# Editing a minibinder against an SRPBCC family protein

The target is an SRPBCC family protein from Actinomycetes.

Target sequence: MTSQHATRFLDASPAQVRHALLDPLALRDWNPAFKHVDGPARAATGVPYALTVIGGLTGTWQYTRIEEGEIDCTWQVPGFQETGTWRLRPHLHGTLVTHEFTHQGPLARALAKAYRGVAELRLDRLTARAAHVGLLADAAV

Starting binder sequence: SKKKKMKELNEKFKELGKTKNPEFAAEILEEIYEIQYELYEDDLEETFGDFIVYSWAYLYSNGISEEDAGEVLDEVLN

Backbone model:
Amino acid sequence: MTSQHATRFLDASPAQVRHALLDPLALRDWNPAFKHVDGPARAATGVPYALTVIGGLTGTWQYTRIEEGEIDCTWQVPGFQETGTWRLRPHLHGTLVTHEFTHQGPLARALAKAYRGVAELRLDRLTARAAHVGLLADAAV
Amino acid sequence: SKKKKMKELNEKFKELGKTKNPEFAAEILEEIYEIQYELYEDDLEETFGDFIVYSWAYLYSNGISEEDAGEVLDEVLN
Repeated sequence: MTSQHATRFLDASPAQVRHALLDPLALRDWNPAFKHVDGPARAATGVPYALTVIGGLTGTWQYTRIEEGEIDCTWQVPGFQETGTWRLRPHLHGTLVTHEFTHQGPLARALAKAYRGVAELRLDRLTARAAHVGLLADAAV
Repeated sequence: SKKKKMKELNEKFKELGKTKNPEFAAEILEEIYEIQYELYEDDLEETFGDFIVYSWAYLYSNGISEEDAGEVLDEVLN
């Protein structure tokens, strides 16, 4: 079992950040491990999504908690399970985001060094994704 | 030559796909890793995680248990 966490101020509203995190079909656009995520467009707890990652491994993704300031997810493929949390707090004109995750399994153990810095990388990509969501939200409803 | 090394690499993957013995799989993977190092030395950092995932997928698809596949990777990487 290994774990990481990172915290960062994002210059995006809590609504923009939350919207980016609650878009499961776009996960492949900012999570480099994911090749395909298939299922309903709207995020809901307990709904499993079909997941394909690099190497042709298949598994499932799902949200396990969706609250205003906290979004929890889990996903797994054979030999690898991740449990992750995103915490959002309004701060100034943006959002203070904390991301934590843990890994379990023999594949996860082998990947421990390759995952160093991934919490920070995910925050980098979430920042860019939240800005993109803001543009899309202006065009929708 | 690179062409000769690529043929050797392909033959080692073929051997890997035929074995369910974890000790033989570990030996074959060590040879694969060395051949890849000779072919792609400058790109090793970028490909290290990918090598791990692809090796795992090969072992798993060949019916090697998760526990045994984990031990194979531990031996090859340490």

All structures and binding effects here are computational predictions, not experimental measurements.

## Y54S, W56R, L73I and D74E

Binder Y54 rests on target G55, while W56 packs against target L57, P78, G79, P106 and L107 and hydrogen-bonds to the P78 backbone. Binder L73 contacts target A110, and D74 forms a salt bridge with target R109. The variant is predicted to impair binding relative to the starting design, which remains the parent sequence. No reliable pose emerges. Putting charged arginine on a largely nonpolar patch is a plausible cause, though the edits cannot be separated.

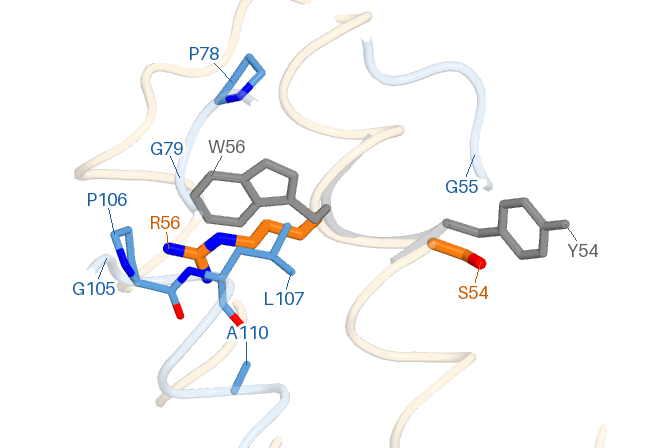
W56R and Y54S, overlaid on the parent's pose near target G55, P78 and L107, with old side chains gray, new ones orange and target residues blue. These views use one predicted model apiece and draw its polar contacts as dashes; a bond that most other predictions lack is treated as absent in the text.

## Y54E and E66Q

Binder Y54 lies against target G55, and E66 grazes target P78, G79 and P106. The pair is predicted to be neutral and is not kept. E54 has no persistent target contact, while Q66 grazes the same residues as before. The tyrosine ring therefore seems dispensable.

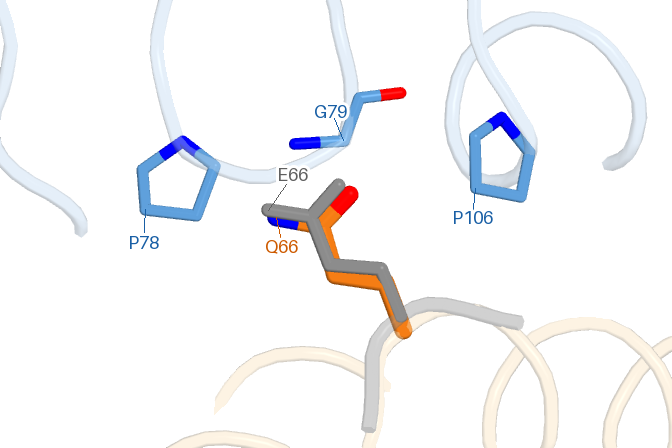
E66Q beside target P78, G79 and P106.

## I52W and V53F

These neighbors in the binder's third helix share target L111, with I52 also touching target A110 and V53 touching target I54. The calculation strongly disfavors the variant, and the parent sequence stands. The binder has no dependable placement. Two bulky rings may be more than this closely packed surface can accommodate.

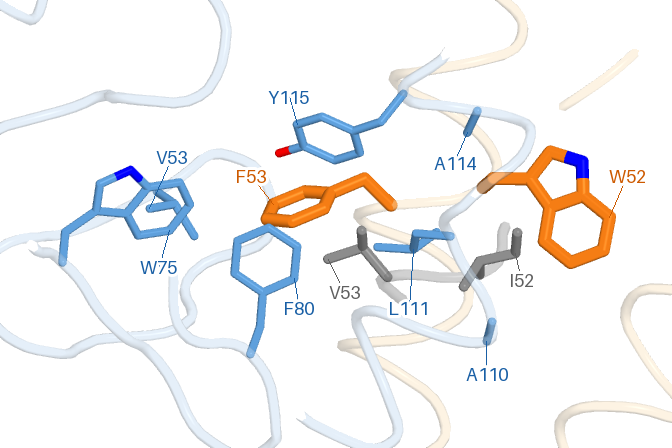
V53F and I52W near target V53, A110, L111 and Y115.

## G49A, I52M, E66M and L77A

Binder I52 packs on target A110 and L111. The other contacts are light: G49 with target L111 and A114, E66 with target P78, G79 and P106, and L77 with target A110. By the model, this variant is far less likely to bind, so it is dropped. Its pose is uncertain. Methionine may fit less well than branched isoleucine, or the methyl added at 49 may crowd the target helix.

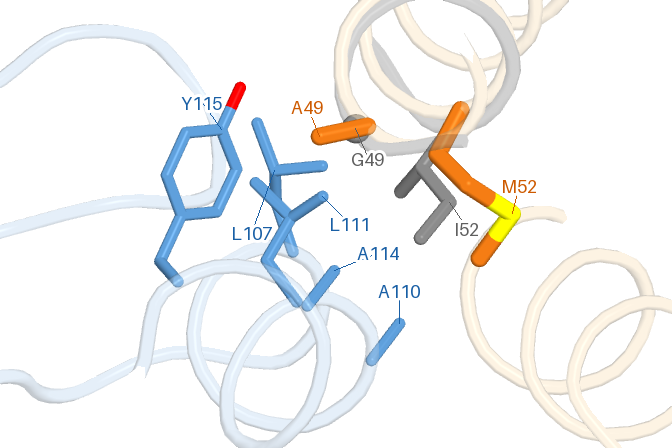
I52M and G49A facing target A110, L111 and A114.

## Y60F and L77M

Binder Y60 packs on target P78, and L77 brushes target A110. These edits are predicted to be deleterious and are discarded. No trustworthy pose is available to explain why two fairly conservative changes should be costly.

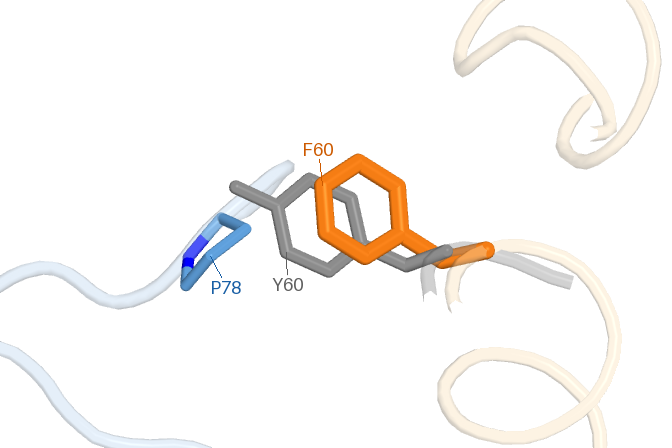
Y60F next to target P78.

## W56F and Y60F

Binder W56 spans target L57, P78, G79, P106 and L107 and hydrogen-bonds to the backbone of P78, which binder Y60 also touches. Predicted binding is about the same, and the parent sequence is retained.

F56 holds P78, G79 and L107 but cannot donate the hydrogen bond. F60 stays on P78, and binder E66 now packs on P78 and G79, perhaps compensating. Since Y60F is tolerated here, L77M becomes the likelier liability in the previous variant.

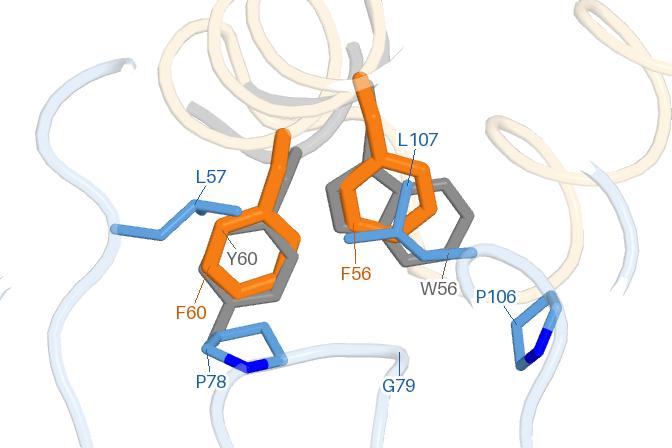
W56F and Y60F near target L57, P78, G79 and L107.

## Y54E and W56F

Binder Y54 contacts target G55, and W56 covers the patch around target P78 and L107, hydrogen-bonding to the P78 backbone. Together, the edits are predicted to boost binding, and the variant becomes the parent sequence.

E54 only skims target I54 and G55, while F56 packs on target P78, G79 and L107. Binder E66 settles against P78 and G79 and hydrogen-bonds to the G79 backbone. The smaller ring may let it approach this loop. Each edit has appeared in a neutral variant, so neither earns the credit alone.

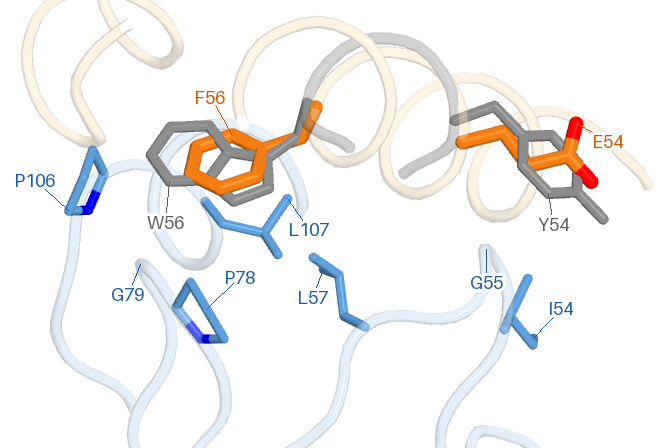
W56F and Y54E with target I54, G55, P78, G79 and L107.

## A57F and E66S

Binder A57 sits against target G55 and L57, and E66 packs on target P78 and G79, hydrogen-bonding to the latter's backbone. This combination is predicted to diminish binding and is set aside.

F57 contacts target G56 and L57, S66 only brushes target G79 and P106, and binder D50 leaves target I54. Serine is probably too short to replace glutamate, and the new ring may displace the binder's helix.

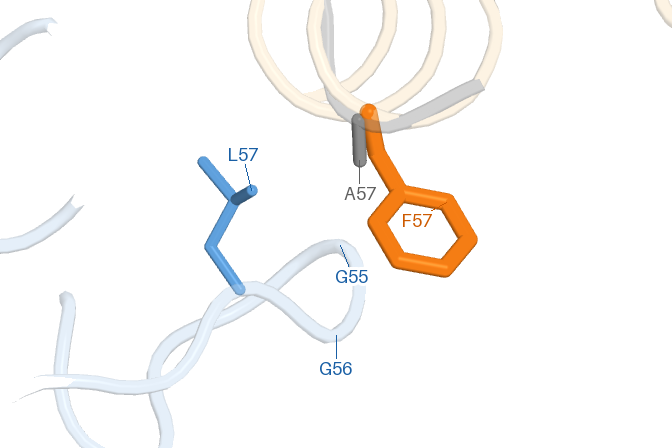
A57F beside target G55, G56 and L57.

## P22L and Y58R

Neither binder P22, in the second helix, nor Y58, in the third, makes lasting contact with the target. The variant is favored by the calculation and takes over as the parent sequence.

The new residues also stay off the target, while binder F56 loses target G79 and binder L73 loses target A110. These contacts do not explain the gain. An effect on the binder's own fold is possible.

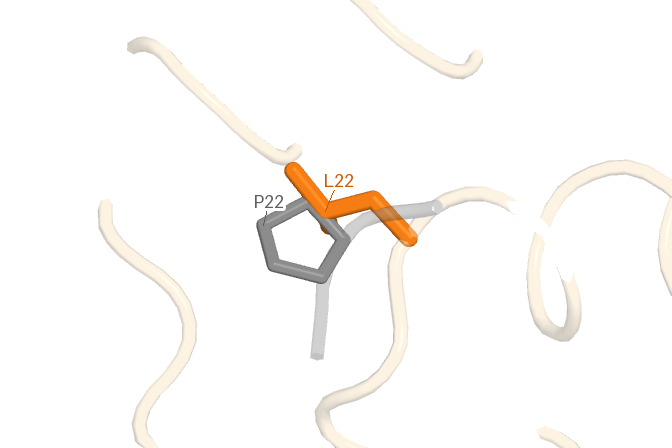
P22L, with no target residue close enough to be drawn.

## D50L and Y60T

Binder D50 packs on target I54, and Y60 on target P78. The model finds the variant less likely to bind, so it is not adopted.

L50 keeps the I54 contact, but T60 does not hold onto the target. Binder V53 and E54 gain packing around target G55, whereas binder A57 loses G55 and E66 loses its packing on target G79. Aromatic rings pack well against proline, so removing the ring at 60 may be the main cost.

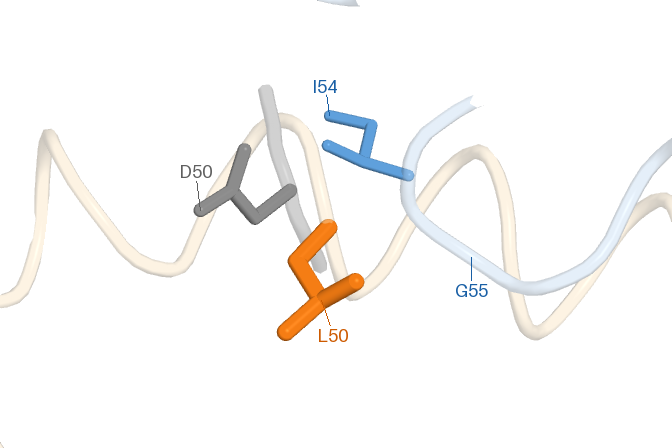
D50L near target I54 and G55.

## F48M, I52R, F56M and G70R

Binder I52 contacts target A110 and L111, and F56 contacts target L57, P78 and L107. Binder F48 and G70 lightly touch target A114 and P106, respectively. The edits are predicted to impair binding severely, and none is kept. The model cannot place the binder with confidence. A charge at 52 and the loss of the ring at 56 could each disrupt the nonpolar center of the interface.

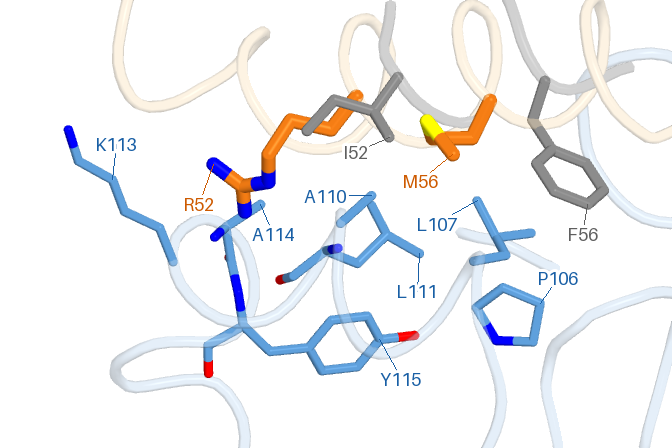
F56M and I52R, overlaid on the parent's pose near target L107, A110 and L111.

## G49A and F56W

Binder G49 grazes target L111 and A114, and F56 packs on target L57, P78 and L107. The calculation disfavors this pair, leaving the parent sequence in place.

W56 regains target G79, P106 and the hydrogen bond to the P78 backbone, and A49 brushes target I54, L111 and A114. Binder V53 gains target L57. However, binder D50 loses I54, A57 loses target G55, and E66 loses its hydrogen bond to G79. Either enlarged side chain might shift the helix.

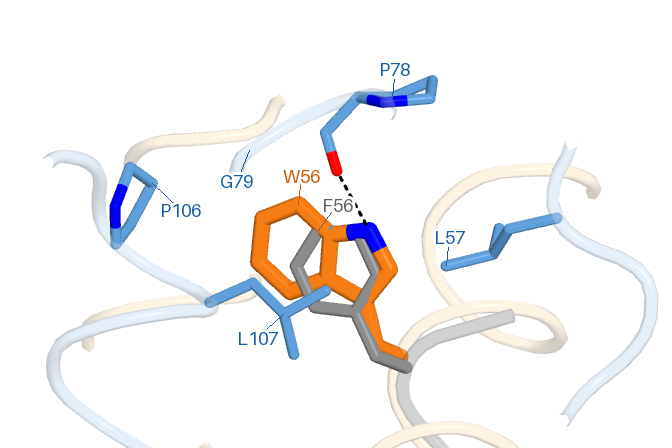
F56W against target L57, P78, G79, P106 and L107.

## E54Y and F56W

Both edits restore starting residues. Binder E54 skims target G55, and F56 contacts target L57, P78 and L107. The predicted effect is neutral, and the parent sequence is unchanged.

Y54 packs on target I54 and G55, W56 recovers its broad footprint and hydrogen bond, and binder L73 returns to target A110. Binder E66 gives up its packing on target P78 and G79 and its hydrogen bond. W56 and E66 thus seem to offer alternative ways to hold this loop. Tolerance of tryptophan here also casts suspicion on G49A in the previous variant.

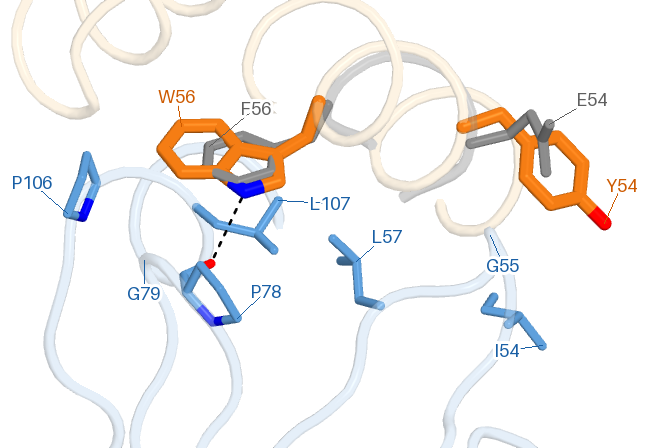
F56W and E54Y near target I54, G55, P78 and L107.

## K5L, T19V, F48R and V53M

Binder K5 and T19 have no steady target partners. F48 brushes target A114, and binder V53 packs on target I54 and L111. The set is predicted to be beneficial, making this variant the parent sequence.

M53 keeps I54 and L111 and also reaches target V53 and L107. R48 packs on A114, while L5 and V19 stay off the target. Flexible methionine may fill nonpolar space that valine cannot reach, without the rigid bulk of phenylalanine, although its contribution is not isolated.

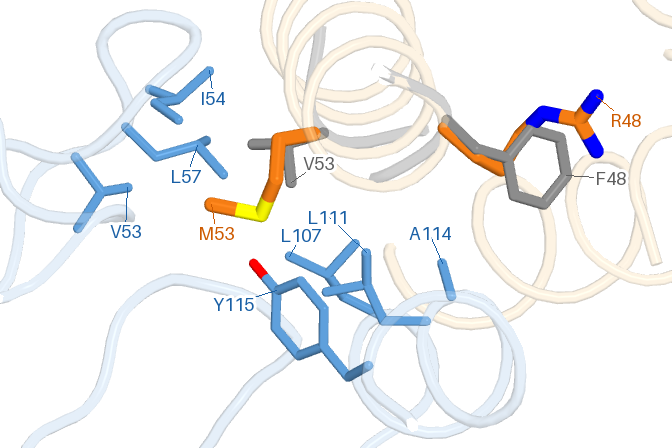
V53M and F48R among target V53, I54, L107, L111 and A114.

## F56L and E67A

Binder F56 rests on target L57, P78 and L107, while E67 only grazes target P106. Binding is predicted to diminish sharply, and the variant is rejected. It has no well-defined pose. Given how little E67 touches, the likelier cause is that leucine cannot replace a broad, flat ring.

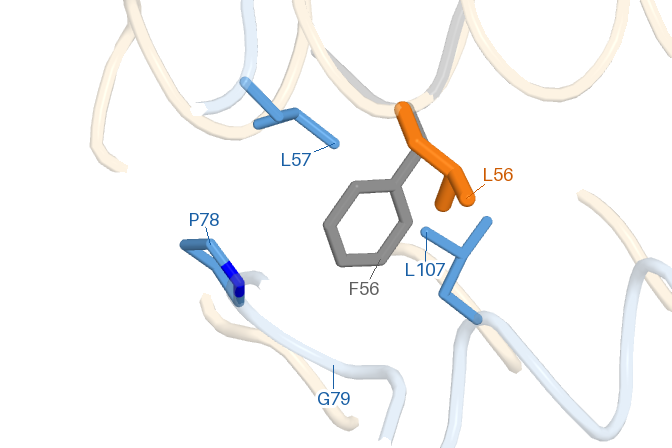
F56L, overlaid on the parent's pose near target L57, P78 and L107.

## E45Q, M53Q, F56V and D74E

Binder M53 packs on target V53, I54, L107 and L111, and F56 on target L57, P78 and L107. Binder E45 brushes target A114, and D74 brushes target R109 and A110. The variant is predicted to be highly deleterious and is not carried forward. No convincing pose is found. Glutamine brings a polar amide into a hydrophobic site and valine removes the ring, so both may contribute.

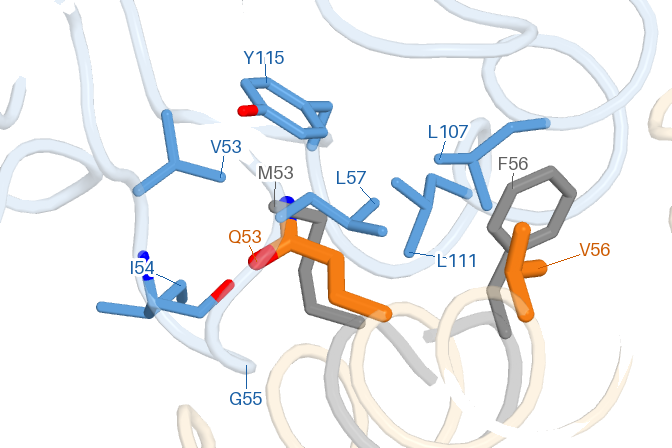
M53Q and F56V near target I54, L57, L107 and L111.

## E45Q and F56V

Binder E45 lightly touches target A114, and F56 packs on target L57, P78 and L107. Even without the edits at 53 and 74, the variant is far less likely to bind, by the model, and the parent sequence stays.

V56 keeps L57 and L107 but misses P78. Binder Q45 and Y60 form hydrogen bonds to the backbones of target K113 and P78, respectively, and binder M53 and Y60 gain L57. Yet binder I52 loses target A110, and M53 loses target V53 and L107. The new contacts apparently cannot offset the loss of central packing.

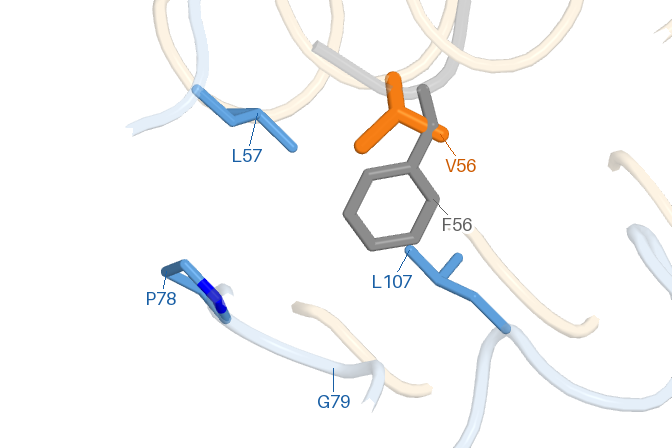
F56V beside target L57, P78, G79 and L107.

## The resulting design

The best design overall carries K5L, T19V, P22L, F48R, V53M, Y54E, W56F and Y58R. It is predicted to bind far better than the starting design, and its interface is modelled with confidence.

Final binder sequence: SKKKLMKELNEKFKELGKVKNLEFAAEILEEIYEIQYELYEDDLEETRGDFIMESFARLYSNGISEEDAGEVLDEVLN

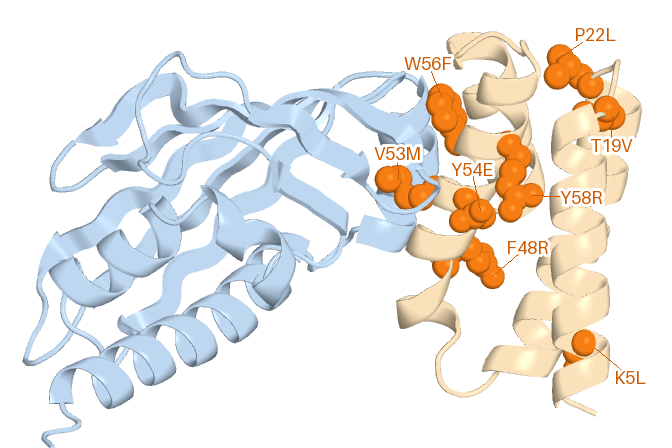
The whole final complex, with the target pale blue, the binder pale orange and side chains that differ from the start as orange spheres.

## What this target wants from a binder

The predictions favor a largely nonpolar face on the binder's third helix, built around positions 52, 53, 56 and 57. They favor isoleucine at 52 against target A110 and L111, and a flexible hydrophobic residue such as methionine at 53, reaching target V53, I54, L107 and L111. At 56 they favor phenylalanine or tryptophan over target L57, P78 and L107. At 57, small alanine suits target G55 and L57.

Around this center, the calculations favor an aromatic ring at binder 60 on target P78, glutamate at 66 beside target P78 and G79, and probably glycine at 49. Binder R48 on target A114, D50 on target I54, and a hydrogen bond from binder N78 to the target A110 backbone complete the interface. Position 54 accepts tyrosine or glutamate.

The predictions argue against nonaromatic residues at 56, replacing I52, polar side chains at 53, large rings at 53 or 57, and short side chains at 60 or 66. Because every variant combines edits, each of these preferences remains an inference.